User: The target is a CesD/SycD/LcrH family type III secretion system chaperone from Pseudomonadota.

Target sequence: MSQTTPRDLSGDIAEVVDFVADGGTLAQVLHIDAKEMEAVYAMAYGYYRQARWQEALKAFTFLVAHDQWEKRYLVGRAACLQMLKQYDAALKAYGLAYVLDATDVDVLLHMAECLIGQGKKEEALGLLESVGELAEGKPQFTGQALRAKAMAALLVS

Starting binder: MGRLLEKLRRLIEDNPEVFLSDPFEAHFLLEQFVEELEDEEDKRELKEEIREYVRENPDSPESIFFVIAFAMVNRYDHIERARRRR

The two are predicted to dock like this:
């Protein structure tokens, strides 16, 4: 029995609040193990692949609430918001994902897509330029740099 | 002062079947509530109201949902602090 095993909540709710305030996850508190979280993720992704954006969004919202540190969940939620054309909310969610992993150049590309969706061409071009700068000299980002160039070319054409 | 928590309580009470039996919809409604808090002071006040409420009412049936909302608000606060230090 370790400190990571949740206790009876009836006597411990204030301790749960403190645990969460210190960066703990609700999945840890509620004993939702990795296999269960992965099953929900597979369901959310399945909805997304079927273009069932609203159902996917609700499932990804559950995932993010239970593990706020898992970038995949934040990106999944943001992508759903983007497909629902809720671009301000999508940009906020992608921004959170980027703060968690500043090496994730794909997130910047998604944010540029949202800005394009809002008609904010100049802001999108600025972000796409930043992708090129971050990718410079880094072969692992060649694909993202090519995509950024293609997107920028379409905006000025 | 308890105005924000009162609003959250009403959200739960107005949607009893959702909060009883539809966890995805419940989390969706809670996230929408939290995202509508644009003011950092409101976020801070809600967190304080939730702490006080759950300490004083540990057996209240809505306390788990208040804790979920607390986690949602706290996520934004932690990530915003990390952003500012860059």
């Amino acid at each position: 029995m370790s400190q990571t095993t949740p206790r009876d909540l009836s006597g411990d709710i204030a301790e749960v609040v403190d645990f969460v305030a210190d960066g703990g996850t609700l999945a840890q508190v509620l004993h939702i193990d990795a296999k269960e979280m992965e099953a929900v993720y597979a369901m959310a992704y399945g909805y997304y692949r079927q273009a069932r954006w609203q159902e996917a969004l609700k499932a990804f919202t559950f995932l993010v609430a239970h593990d706020q540190w898992e970038k995949r969940y934040l990106v999944g939620r943001a992508a759903c918001l983007q497909m629902l054309k809720q671009y301000d909310a999508a940009l906020k969610a992608y921004g959170l994902a980027y703060v968690l992993d500043a090496t994730d150049v794909d997130v910047l590309l998604h944010m540029a897509e949202c800005l394009i969706g809002q008609g904010k061409k100049e802001e999108a071009l600025g972000l796409l330029e930043s992708v090129g700068e971050l990718a410079e000299g880094k072969p692992q980002f060649t694909g993202q740099a090519l995509r950024a160039k293609a997107m920028a070319a379409l905006l000025v054409s | 002062m308890g105005r924000l928590l009162e609003k959250l309580r009403r959200l739960i009470e107005d949607n009893p079947e959702v909060f009883l039996s539809d966890p995805f919809e419940a989390h969706f409604l809670l996230e929408q509530f939290v995202e509508e808090l644009e003011d950092e002071e409101d976020k801070r006040e809600l967190k304080e109201e939730i702490r006080e409420y759950v300490r004083e009412n540990p057996d209240s049936p809505e306390s788990i949902f208040f804790v979920i909302a607390f986690a949602m608000v706290n996520r934004y606060d932690h990530i915003e602090r990390a952003r500012r230090r860059r």

Model: All structures and changes in binding described here are predictions, not measurements.

User: What do Phe24→Asn and Phe28→Lys do in the binder's helix 3?

Model: This design is far inferior by the score. Originally, Phe24 nestles among target Val40, Met43, Lys58, Ala59 and Phe62, while Phe28 lies against target Leu57 and Lys58. The variant cannot be placed reliably, probably because polar side chains replace those rings poorly.

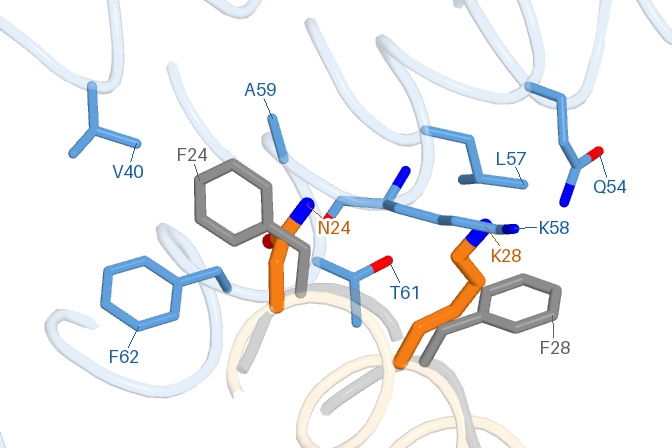
Phe24→Asn and Phe28→Lys overlaid on the earlier pose, with old side chains gray, new ones orange and target residues, including Lys58 and Phe62, blue. These views use one predicted model apiece and draw its polar contacts as dashes; only those that persist from model to model count as bonds in the text.

User: And Glu25→Ser with Glu31→Arg, on the same helix?

Model: By the score, it is far inferior to the start. Glu25 and Glu31 form salt bridges with target Lys58 and Arg77, respectively. No dependable pose emerges, but removing both acids and putting a positive charge near target Arg77 plausibly spoils the charge match.

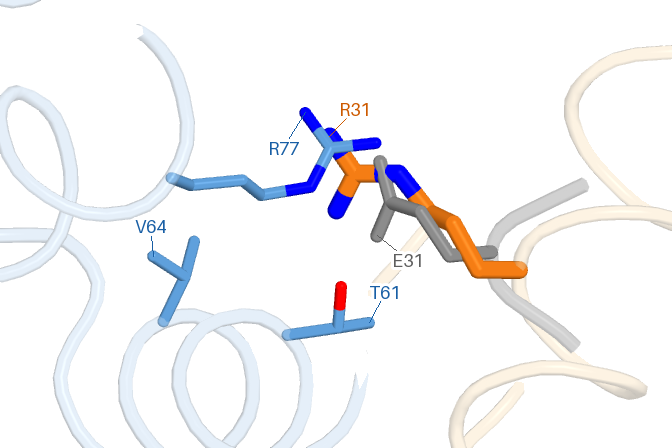
Glu31→Arg beside target Thr61, Val64 and Arg77.

User: What about Ile68→Val and Ala71→Val in helix 5?

Model: The pair is superior by the score, and this design becomes the template for further swaps. Position 68 still meets target Leu26, while Val71 keeps alanine's Leu26 contact and adds target Val20. Fuller hydrophobic packing may outweigh the loss of binder Glu35's salt bridge to target Arg77.

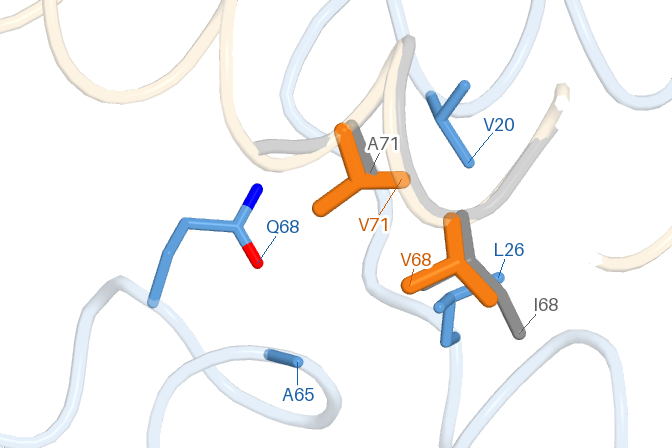
Ile68→Val and Ala71→Val with target Val20 and Leu26.

User: How does Glu31→Asn fare with the loop swap Pro58→Trp?

Model: It is far inferior to the template by the score. Asn31 stays against target Thr61 but loses Arg77, salt bridge included, which is the likely cost. Pro58 only grazes target Ile13, and tryptophan finds no lasting contact.

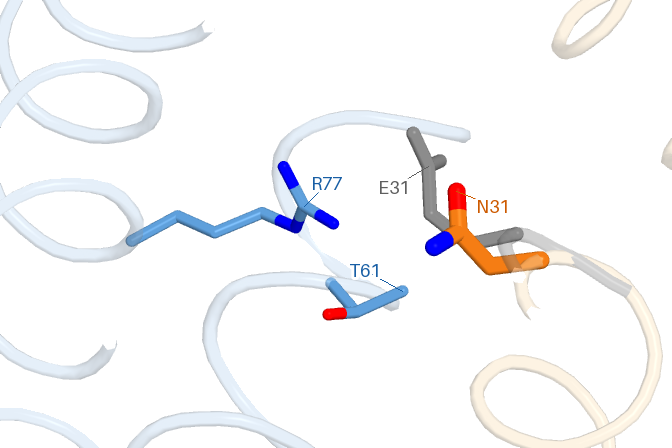
Glu31→Asn with target Thr61 and Arg77.

User: What of His27→Leu in helix 3 and Arg51→Met in helix 4?

Model: The score rates this design far inferior. Leu27 retains target Phe62 but gives up His66. Arg51 rests on target Val17 and pairs with Asp18, whereas neutral methionine merely brushes Val17. Either loss could matter.

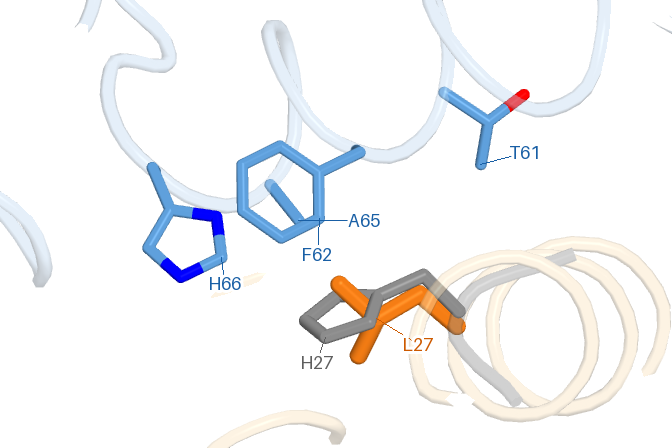
His27→Leu near target Phe62 and His66.

User: And Phe28→Met with Glu35→Trp in helix 3?

Model: These are markedly inferior by the score. Position 28 leaves target Leu57 and Lys58 and just skims Arg77, while Trp35 firms up a faint contact with target Lys92. The binder shifts, taking its Phe24 off target Val40, Met43 and Ala59, so Phe28 may help position the helix.

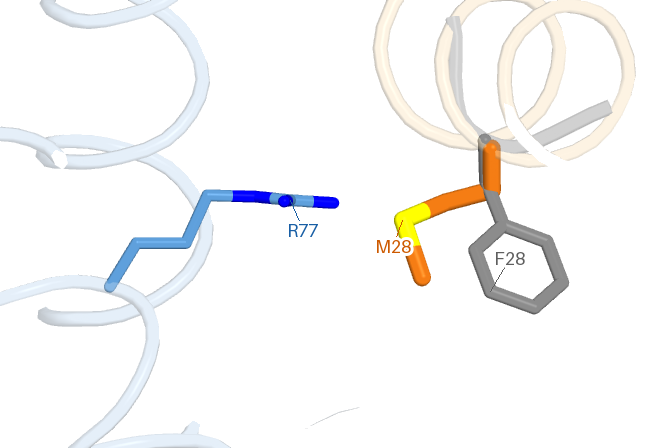
Phe28→Met near target Arg77, with the old binder overlaid on the new pose.

User: What happens with Glu31→Ile and, in helix 5, Asn74→Met?

Model: The result is far inferior by the score. Ile31 still touches target Thr61 and Arg77 but cannot form the salt bridge. Met74 sits more fully against target Ala21 than asparagine does, yet neither this nor new salt bridges elsewhere appear to compensate.

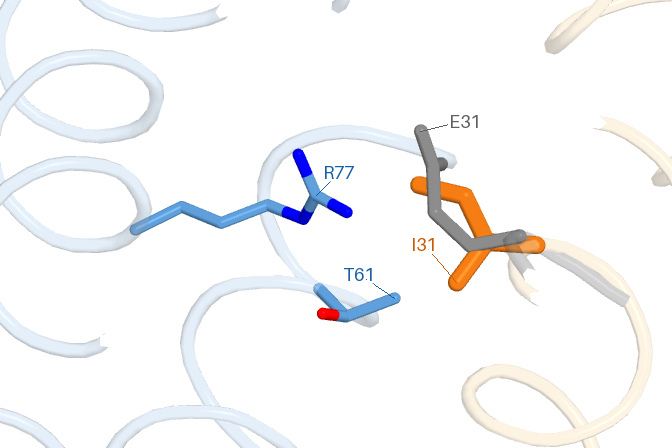
Glu31→Ile beside target Thr61 and Arg77.

User: How about Arg75→His and Tyr76→Trp in helix 5?

Model: They are about level by the score, so the template stays. His75 keeps target Gln68 and Leu96, trades Val64 for Leu74 and hydrogen-bonds to the Gln68 backbone. It also removes a positive charge near target Arg77. Trp76 meets target Leu96 as tyrosine does.

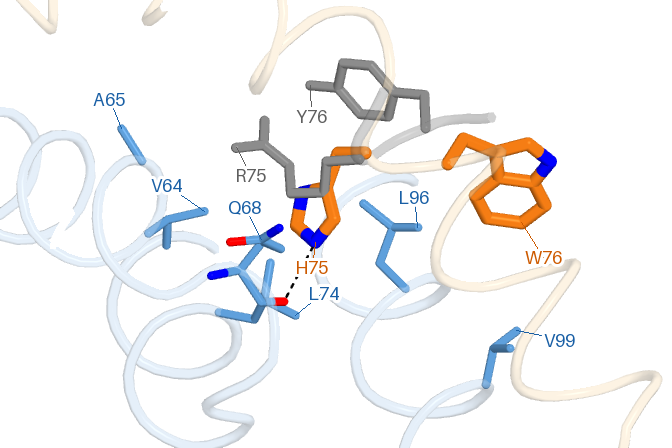
Arg75→His and Tyr76→Trp among target Val64, Gln68, Leu74 and Leu96.

User: And Phe28→His with Glu31→Phe?

Model: By the score, that design is greatly inferior. His28 holds target Lys58 but loses Leu57. Phe31 preserves contact with target Thr61 and Arg77 without the salt bridge, again suggesting that packing cannot replace the charge.

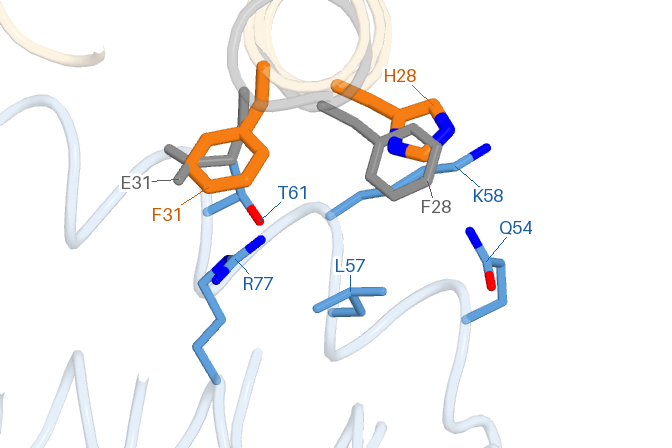
Phe28→His and Glu31→Phe with target Leu57, Lys58, Thr61 and Arg77.

User: What do Phe24→Leu and Arg51→His give?

Model: A far inferior design by the score. The smaller Leu24 reaches target Ala59 and Phe62 but no longer Val40, Met43 or Lys58. His51 keeps target Val17 and replaces the Asp18 salt bridge with a hydrogen bond. Both swaps may contribute.

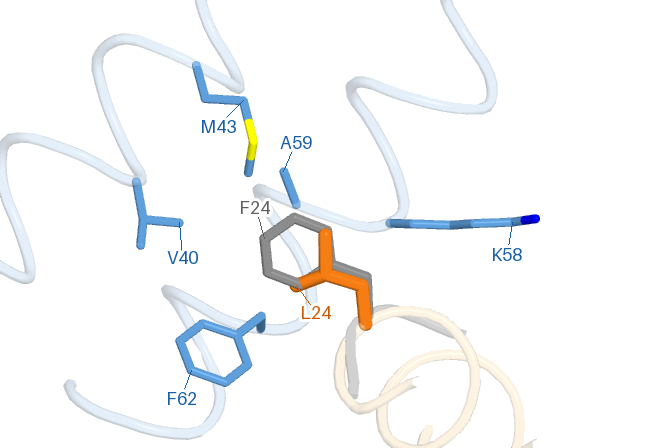
Phe24→Leu among target Val40, Met43, Ala59 and Phe62.

User: What about Arg75→Ala and His78→Phe in helix 5?

Model: This pair is inferior by the score. Ala75 keeps target Gln68 but loses Val64 and Leu96. Phe78 retains target Trp69, giving up histidine's contacts with Ala21 and Gly23, including a hydrogen bond to the Ala21 backbone. Thinner packing may explain the drop.

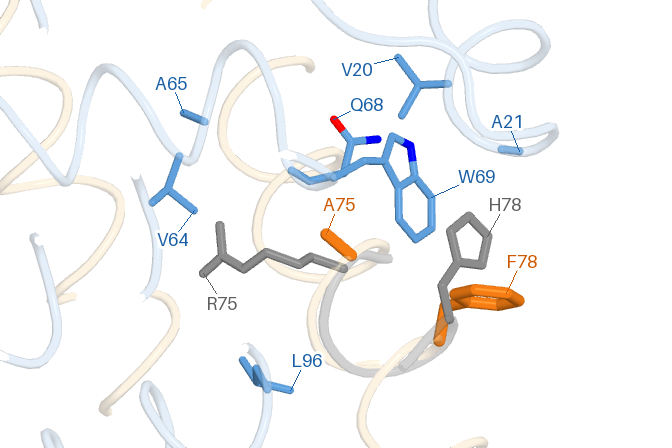
Arg75→Ala and His78→Phe near target Ala21, Val64, Trp69 and Leu96.

User: And Phe24→His with Glu35→Gln?

Model: It is inferior by a wide margin on the score, and its placement is uncertain. The template's Glu35 hardly reaches target Arg77 and Lys92, so the likelier cause is a more polar ring in the largely hydrophobic site of Phe24.

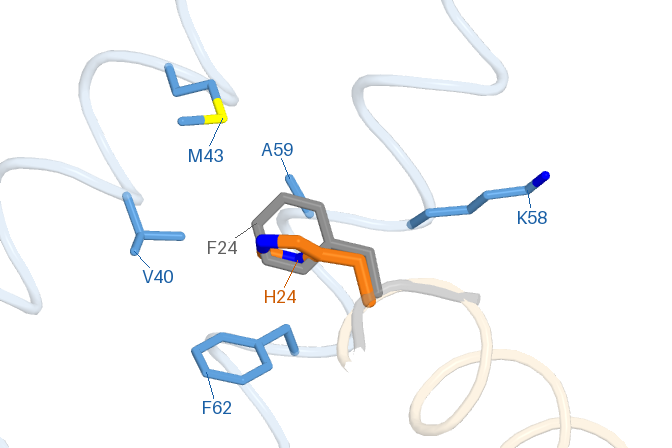
Phe24→His overlaid on the earlier pose, with target Val40, Met43 and Phe62.

User: How do Val71→Trp and Tyr76→Trp fare?

Model: The score marks them far inferior, and no trustworthy pose results. Trp76 is accommodated beside target Leu96 when paired with His75, so suspicion falls on Trp71, probably too bulky for valine's place against target Val20 and Leu26.

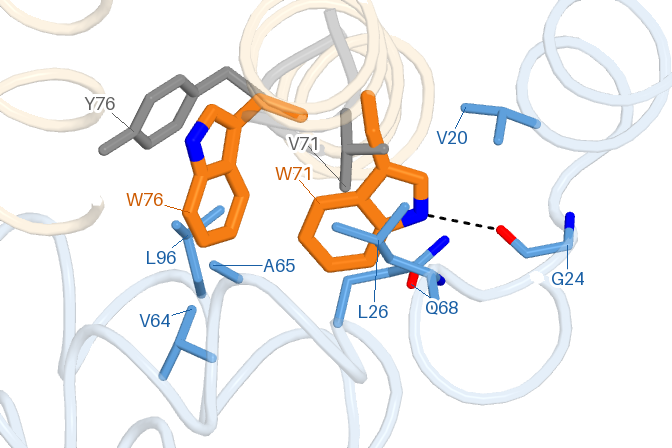
Val71→Trp and Tyr76→Trp with target Val20, Leu26 and Leu96.

User: What about Phe24→Tyr and His78→Ile?

Model: This design is superior by the score and becomes the template. Tyr24 keeps an aromatic ring against target Val40, Met43, Lys58 and Phe62, though Ala59 drops away. Ile78 retains target Ala21 and Trp69 but loses Gly23 and the backbone hydrogen bond. The contacts do not explain the gain.

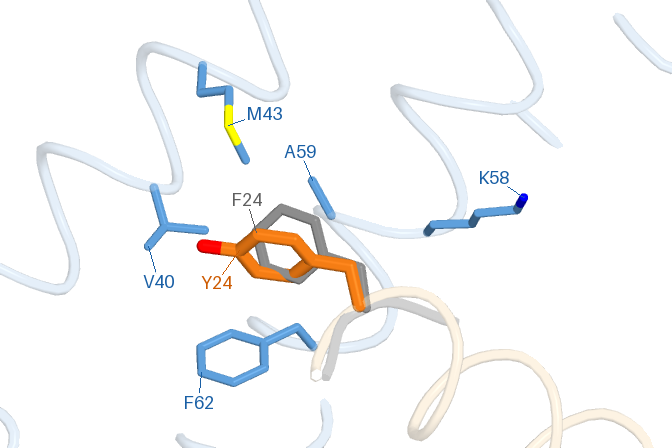
Phe24→Tyr among target Val40, Met43, Lys58 and Phe62.

User: And Val54→Gln in helix 4 with Val71→Ile?

Model: Against the new template, it is inferior by the score. Gln54 still touches target Ile13, while Ile71 keeps target Leu26 but loses Val20. Binder Arg51 also parts from target Val17 and Asp18, suggesting that the larger side chains disturb their neighbours.

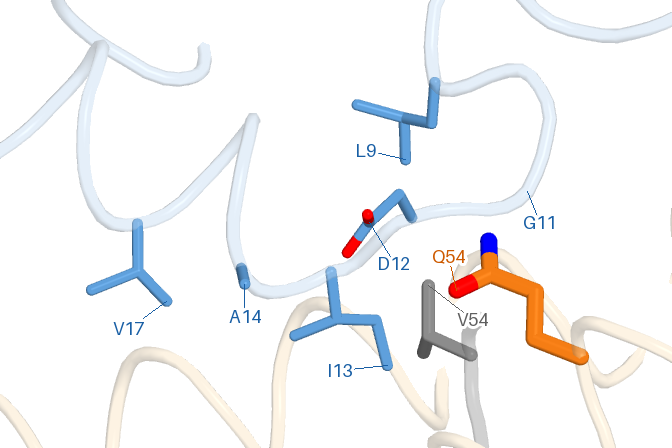
Val54→Gln near target Ile13, Ala14 and Val17.

User: What do Tyr24→Arg and Arg51→Glu do?

Model: They leave the design far inferior by the score, without a reliable pose. Presumably arginine suits the aromatic site poorly, and Glu51 repels target Asp18 where Arg51 attracts it.

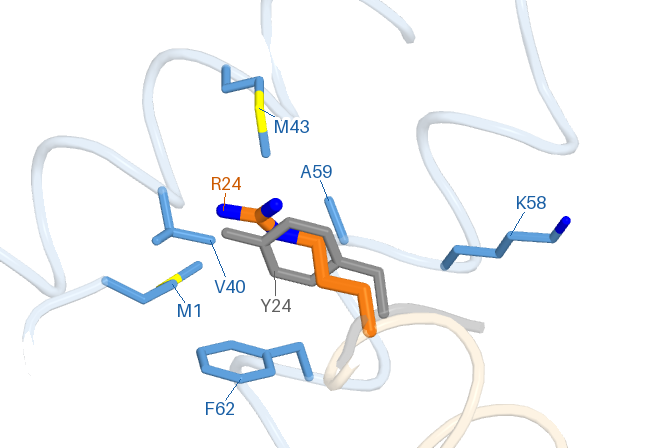
Tyr24→Arg with target Val40, Met43, Lys58 and Phe62.

User: Which design is best overall?

Model: The one carrying Phe24→Tyr, Ile68→Val, Ala71→Val and His78→Ile. It is far superior to the start by the score, with a confidently predicted interface.

Final binder: MGRLLEKLRRLIEDNPEVFLSDPYEAHFLLEQFVEELEDEEDKRELKEEIREYVRENPDSPESIFFVVAFVMVNRYDIIERARRRR

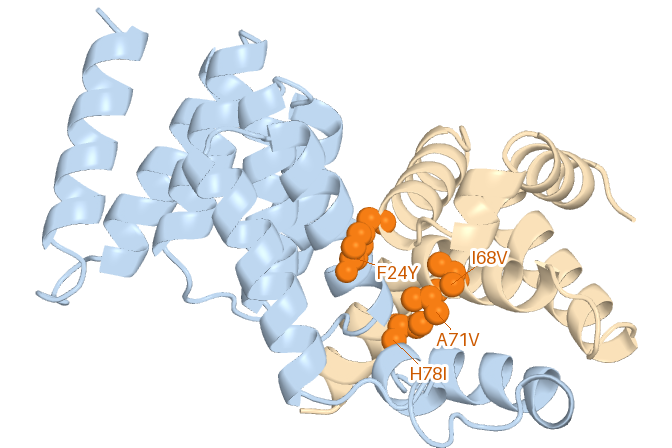
The final complex, with the target pale blue, the binder pale orange and side chains that differ from the start as orange spheres.

User: What does this target want from a binder?

Model: Since the swaps come in pairs, individual roles are inferred. On helix 3, the predictions favor tyrosine or phenylalanine at 24 against target Val40, Met43 and Phe62, and phenylalanine at 28 against target Leu57 and Lys58. They also favor complementary charges: binder Glu31 with target Arg77, binder Arg51 with target Asp18, and possibly binder Glu25 with target Lys58.

On helix 5, they favor valines at 68 and 71 by target Leu26, and accept isoleucine at 78 by target Ala21 and Trp69. Positions 75 and 76 tolerate some exchange among large side chains. The predictions argue against polar or smaller replacements for the rings at 24 and 28, neutralizing or reversing the charges at 31 and 51, and exceeding valine's size at 71.